A surface of exposed hydrocarbon edged with charges poses a problem for a binder, which must cover the greasy part without stranding charged groups away from water. The site here, on an LHH domain-containing protein from Komagataeibacter sucrofermentans, was of that kind: helices rich in isoleucine, valine and alanine, flanked by glutamates and lysines.

Target sequence: MVGGAVERAAEGALPITEAVNEEIKAAKESISLIAKEVEPVVKAFKLDKSIVGEIITALASMGEANVYAEEGLKGAKVGEHAALIRSDIDLQQIDPVRHWTNAQRMERGLPPLTKTGELVELHRIGQKPNGPFAELTVDVFGDIAKAGNLFVKATGAVTELADFGKNASAYWRDRINAQTKQN

The 68-residue minibinder, which laid two helices across the site, began as: DDDDDDDLSEKDKKGGLSFKELLEILLEKLKKNLSKKMSPPQTIEKVRELYNFFADTVLKIFDEDEEQ

Co-folded model of the target and the binder:
Amino acid sequence: MVGGAVERAAEGALPITEAVNEEIKAAKESISLIAKEVEPVVKAFKLDKSIVGEIITALASMGEANVYAEEGLKGAKVGEHAALIRSDIDLQQIDPVRHWTNAQRMERGLPPLTKTGELVELHRIGQKPNGPFAELTVDVFGDIAKAGNLFVKATGAVTELADFGKNASAYWRDRINAQTKQN
Amino acid sequence: DDDDDDDLSEKDKKGGLSFKELLEILLEKLKKNLSKKMSPPQTIEKVRELYNFFADTVLKIFDEDEEQ
């Protein structure tokens, strides 16, 4: 009576294998749908292969992404890391207080000024320690808070540490080097 | 003991989940289902393969930018 035991064992393995294959197929379909939603983000920020993974894994929500897109930020590599940077920084613009150009400010680790004289502020995308920076202004935070974007409220509470200041200074030095190479 | 596993709806309602959170929710549910049907090493291997599938699918976005 050997055939009966062998048939039962083979019969049990086939249903399990088929169930696993169906789970994997369904997962791939869901993953493909998630990946399709990345394409608008790539287009909005003009992300390339070298930075797309870092940016999409750092974002905490599509609401956060929409805020950065409305500010006109674009993806770039700054030093070793991805960032969402402004396109409105004029390296030759003069700080009327120090009489330095934006380039000179950034070489010293200081943030540049926008064309309207606003100080550029760095935020960690998704509020992630050591995550990529986004280049914002104070007015953007005010507008976001009124719109109820939860990420902005939490970011404001976390970003006051002295280590943030050192990292921001290093960022601006790297940021100027990347921009001058592209000129 | 706050173990409400499906309670990510608050982020869904306010701005949508991140890509990472969506992927992790999907793969965590898959891990639970597969762990009933296969060994832990086999489950880990399948989850890793699906992470790679996501990464490969995202990278294909850039292949379509070769317009003539």

All structures and binding effects described here were computed, and however reasonable they seem, none was measured. Each design was made from the best so far, called the parent sequence, and compared with it. Residues belong to the binder unless identified as the target's.

The first design, L22->F + L23->I + K37->E, was far less likely to bind, by the model. L22 and L23 had rested on target I34 and I31, respectively, and K37 on target A19 and V20. Glutamate offers less hydrocarbon than lysine for that nonpolar patch, but no reliable pose emerged to check this explanation.

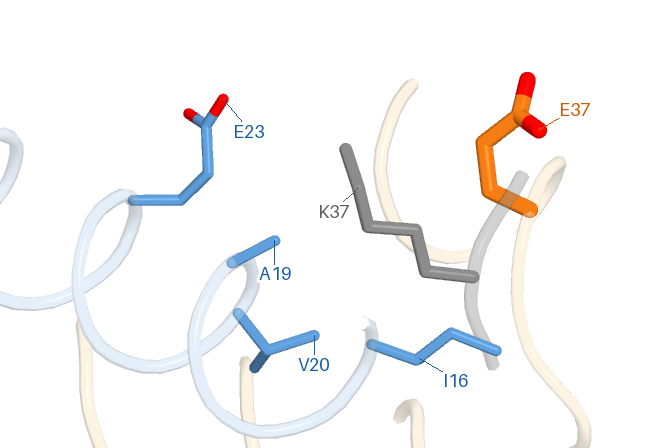
K37->E laid onto the parent pose, with the old side chain gray, the new one orange and target I16, A19, V20 and E23 blue. The close-ups each come from a single predicted structure, whose polar contacts are dashed; the text follows the consensus of the predictions, so the two can differ.

With L17->I + F19->R, predicted binding was much weaker. L17 had only grazed target S61, whereas F19 had nestled among target E37, V38, V41, I56 and M62. The variant's placement was uncertain, but putting a charge in that largely hydrophobic pocket was probably costly.

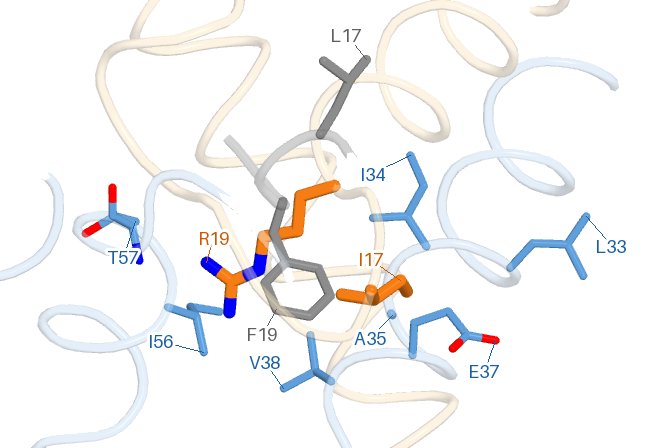
L17->I + F19->R superimposed on the parent pose, near target I34, E37, V38 and I56.

L26->Y + L59->P + I61->L was predicted to destabilize the complex severely. L26 had lain against target S30 and I31, I61 against target V38, E39 and V42, and L59 had brushed target K49. Proline may have disrupted the second helix, although without a trustworthy structure the other mutations remained suspects.

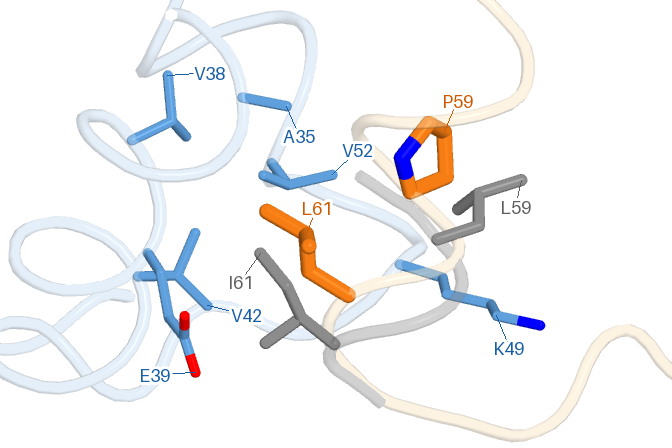
L59->P + I61->L beside target V38, E39, V42 and K49.

Computed binding went down sharply with L23->K + L26->G + M38->E, and the binder found no dependable position. Both leucines had covered target I31, while M38 had touched target V20. Replacing them with charges and a glycine plausibly stripped away hydrophobic cover, and glycine also tends to loosen helices.

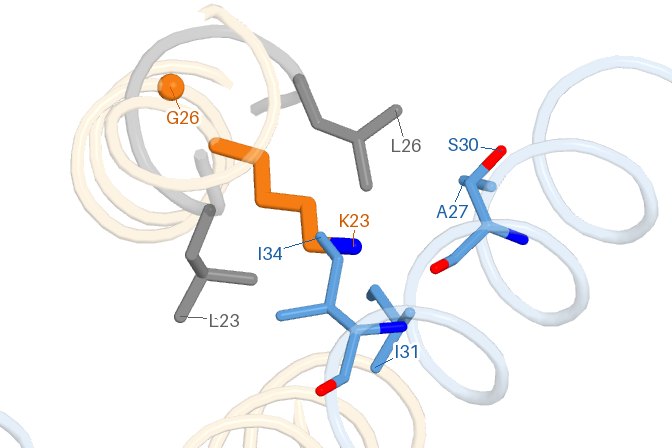
L23->K + L26->G overlaid on the parent pose, with target A27, S30, I31 and I34.

For G16->D + M38->L + F62->A, the predicted effect was positive, and this design became the parent sequence. D16 stayed peripheral, and L38 retained the contact with target V20. A62 gave up target V42 and L47 but still met target D48, K49 and V52. Elsewhere, S18 gained a backbone hydrogen bond to target A60, and E64 no longer sat near the like charge of target E39. Removing the ring may have let the helix settle, though no mutation was tested alone.

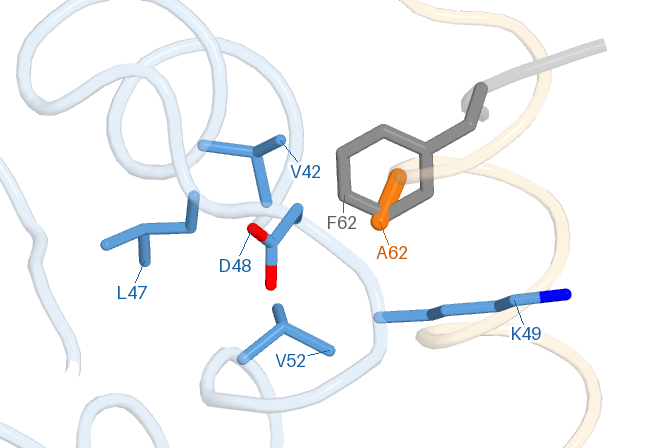
F62->A among target V42, L47, D48, K49 and V52.

D7->N + L34->M + I61->V made predicted binding far weaker. D7 had no lasting partner, but L34 had touched target V20 and E23, and I61 target A35, E39 and V42. A more flexible methionine and a shorter valine might have loosened both ends of the interface, though no credible pose was available to show it.

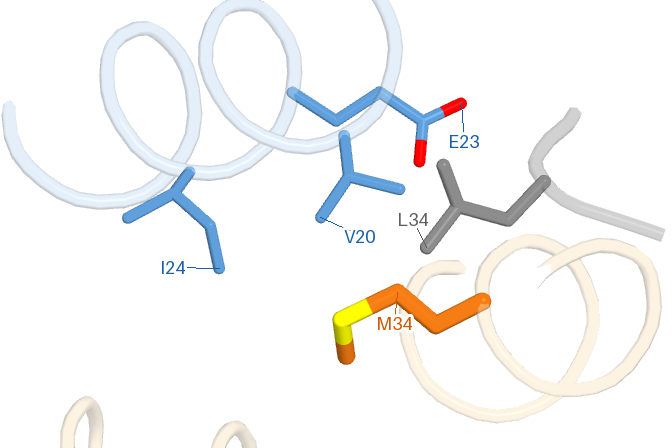
L34->M next to target V20, E23 and I24.

The model rated L50->W + I61->V much less likely to bind and could not place it securely. L50 had fitted among target I24, A27, K28 and I31, where tryptophan may have been too bulky. Shortening I61, as in the previous design, could also have contributed.

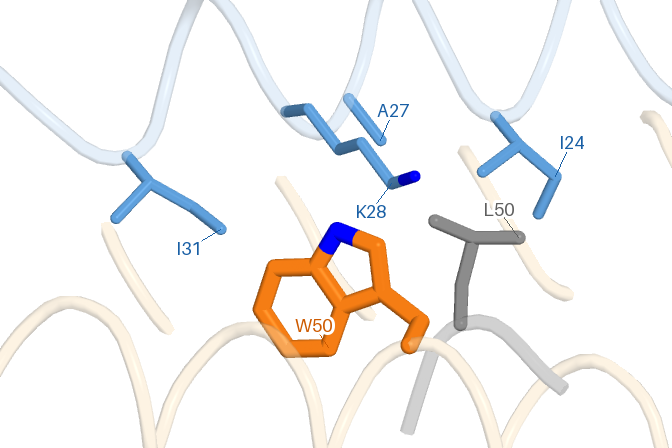
L50->W facing target I24, A27, K28 and I31.

F19->L + N33->L + D63->T had a strongly negative predicted effect, leaving the pose unresolved. It removed the aromatic ring from the pocket around target V38 and I56, along with the amide that hydrogen-bonded to target E23. Either loss seemed a likelier cause than that of D63, which had only skimmed target K49.

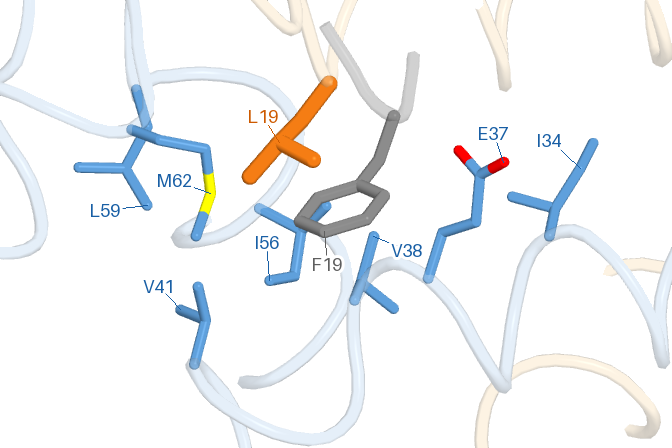
F19->L with target E37, V38, V41, I56 and M62.

F53->Y + F54->Y was predicted to stabilize the complex, and both mutations were carried forward. Like the phenylalanines, Y53 lay on target K28 and I31, and Y54 on target I31, while L23 lost its contact there. Tyrosine keeps the ring and adds a hydroxyl that might suit a partly exposed position, but the contacts did not explain the gain.

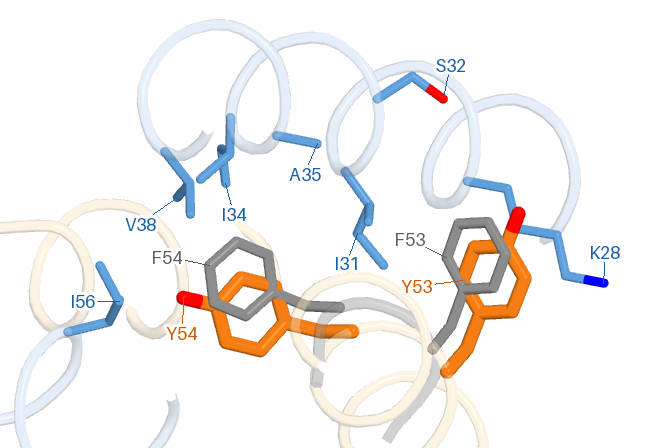
F53->Y + F54->Y alongside target K28, I31, I34 and A35.

Under F19->P + L22->K + I61->V, computed binding went down. P19 still reached target E37 and V38 but lost target V41, I56 and M62, and V61 no longer reached target A35 or V42. K22 formed a salt bridge with target E37, apparently too little to offset the lost packing. This design kept a defined pose, so valine at 61 did not always abolish one.

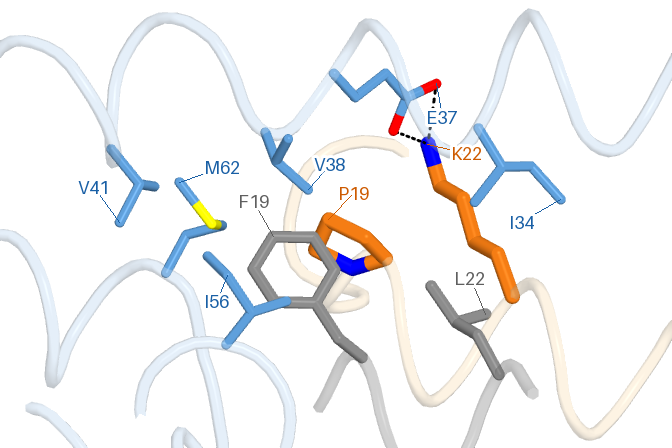
F19->P + L22->K near target I34, E37, V38, V41, I56 and M62.

The design with I61->A + A62->L was far less likely to bind, by the model. I61 had spanned target A35, E39 and V42, a reach that alanine lacks, and A62 had sat against target D48, K49 and V52. No reliable structure resulted. Since position 62 had once accommodated phenylalanine, leucine's size alone seemed an insufficient explanation.

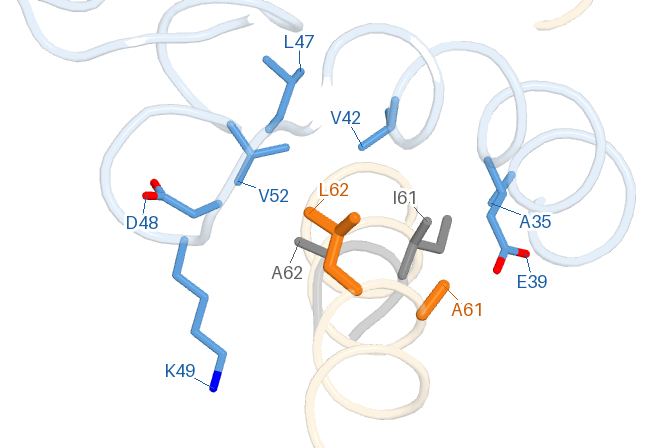
I61->A + A62->L beside target A35, E39, V42, D48, K49 and V52.

With L8->I + K37->Y, predicted binding was stronger, and the pair joined the parent sequence. Position 8 made no persistent contact before or after. Y37 kept lysine's contacts with target A19 and V20 and extended to target I16. A broad ring on that nonpolar patch was the likelier source of the gain, although it was not tested separately.

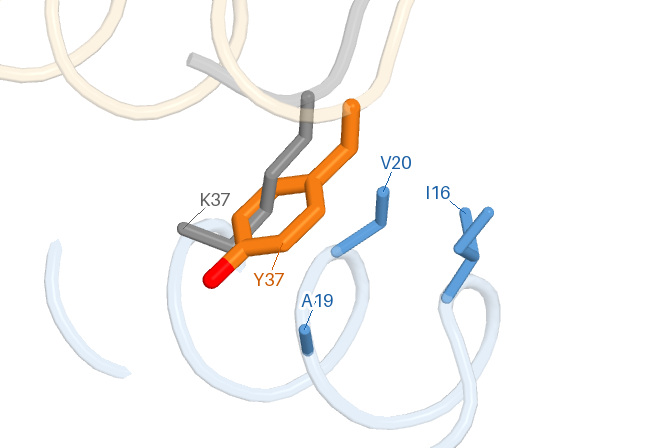
K37->Y with target I16, A19 and V20.

The predicted effect of D7->R + F19->P was negative. Position 7 remained without a steady partner, while P19 retained only target V38 from the pocket that phenylalanine had filled. The backbone hydrogen bond from S18 to target A60 also disappeared. As with the earlier F19->P design, the vacated pocket was the probable cause.

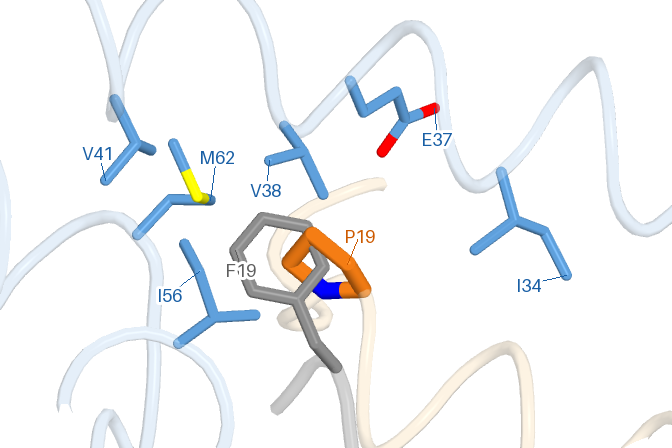
F19->P amid target E37, V38, V41, I56 and M62.

Y54->F + T57->E was predicted to destabilize the complex. F54 kept target I31 and added target I34, while E57, like threonine, only brushed the surface near target A35. The contacts therefore offered no clear explanation, and either the missing hydroxyl or the added charge could have been responsible.

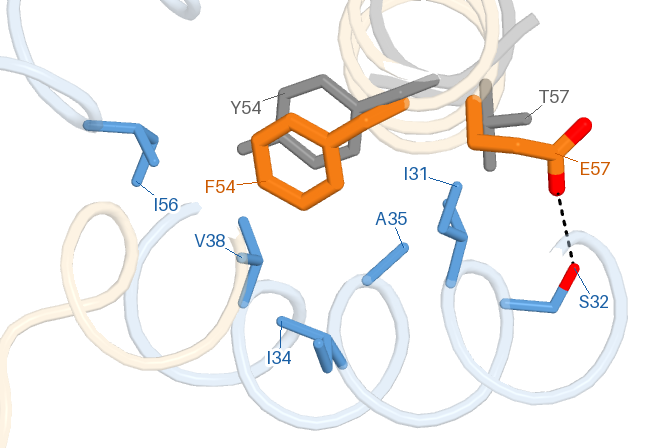
Y54->F + T57->E near target I31, S32, I34 and A35.

K13->L + L22->K left computed binding essentially unchanged, and the parent sequence was kept. Position 13 gained only a glancing contact with target E37. K22 preserved leucine's packing on target I34 and added a salt bridge to target E37, whose benefit may have been cancelled by the cost of partly dehydrating the charges.

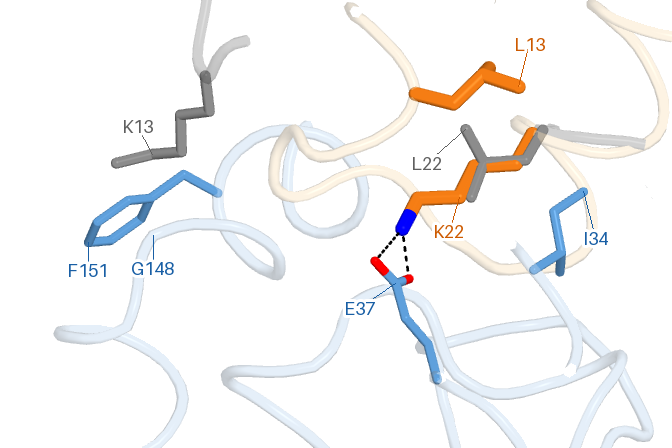
K13->L + L22->K with target I34, E37, G148 and F151.

The best design overall carried L8->I + G16->D + K37->Y + M38->L + F53->Y + F54->Y + F62->A, and its predicted binding was far stronger than that of the starting design.

Final sequence: DDDDDDDISEKDKKGDLSFKELLEILLEKLKKNLSKYLSPPQTIEKVRELYNYYADTVLKIADEDEEQ

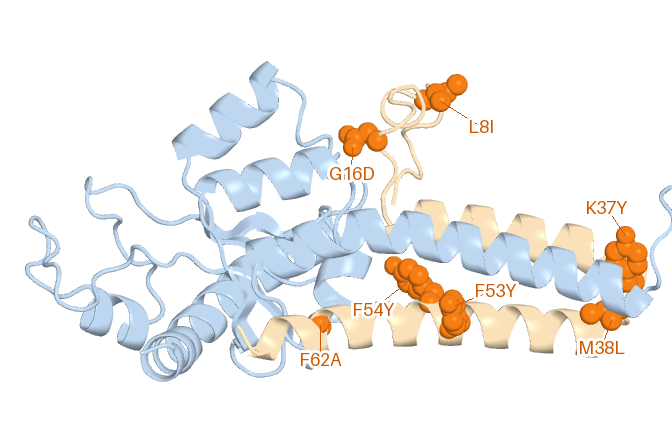
The final complex, with the target pale blue, the binder pale orange and side chains that differ from the start as orange spheres.

For this target, the predictions favored a continuous hydrophobic face with aromatic rings at both ends of the first helix: F19 in the pocket around target V38, V41, I56 and M62, and Y37 over target I16, A19 and V20. Between them, leucines at 26, 30, 34, 38 and 50 followed the target helix, and tyrosines at 53 and 54 covered target I31. Farther along, the preferred pairing was isoleucine at 61, reaching target V42, with a small alanine at 62.

Polar contacts lined the edges, joining S18 to target A60, N33 to target E23 and D63 to target K49, and position 22 appeared to accept either leucine or lysine. The predictions disfavored designs that replaced F19 or I61, put proline in a helix, enlarged L50, or set glutamate against target V20. Because mutations always came in groups, each of these preferences remained an inference.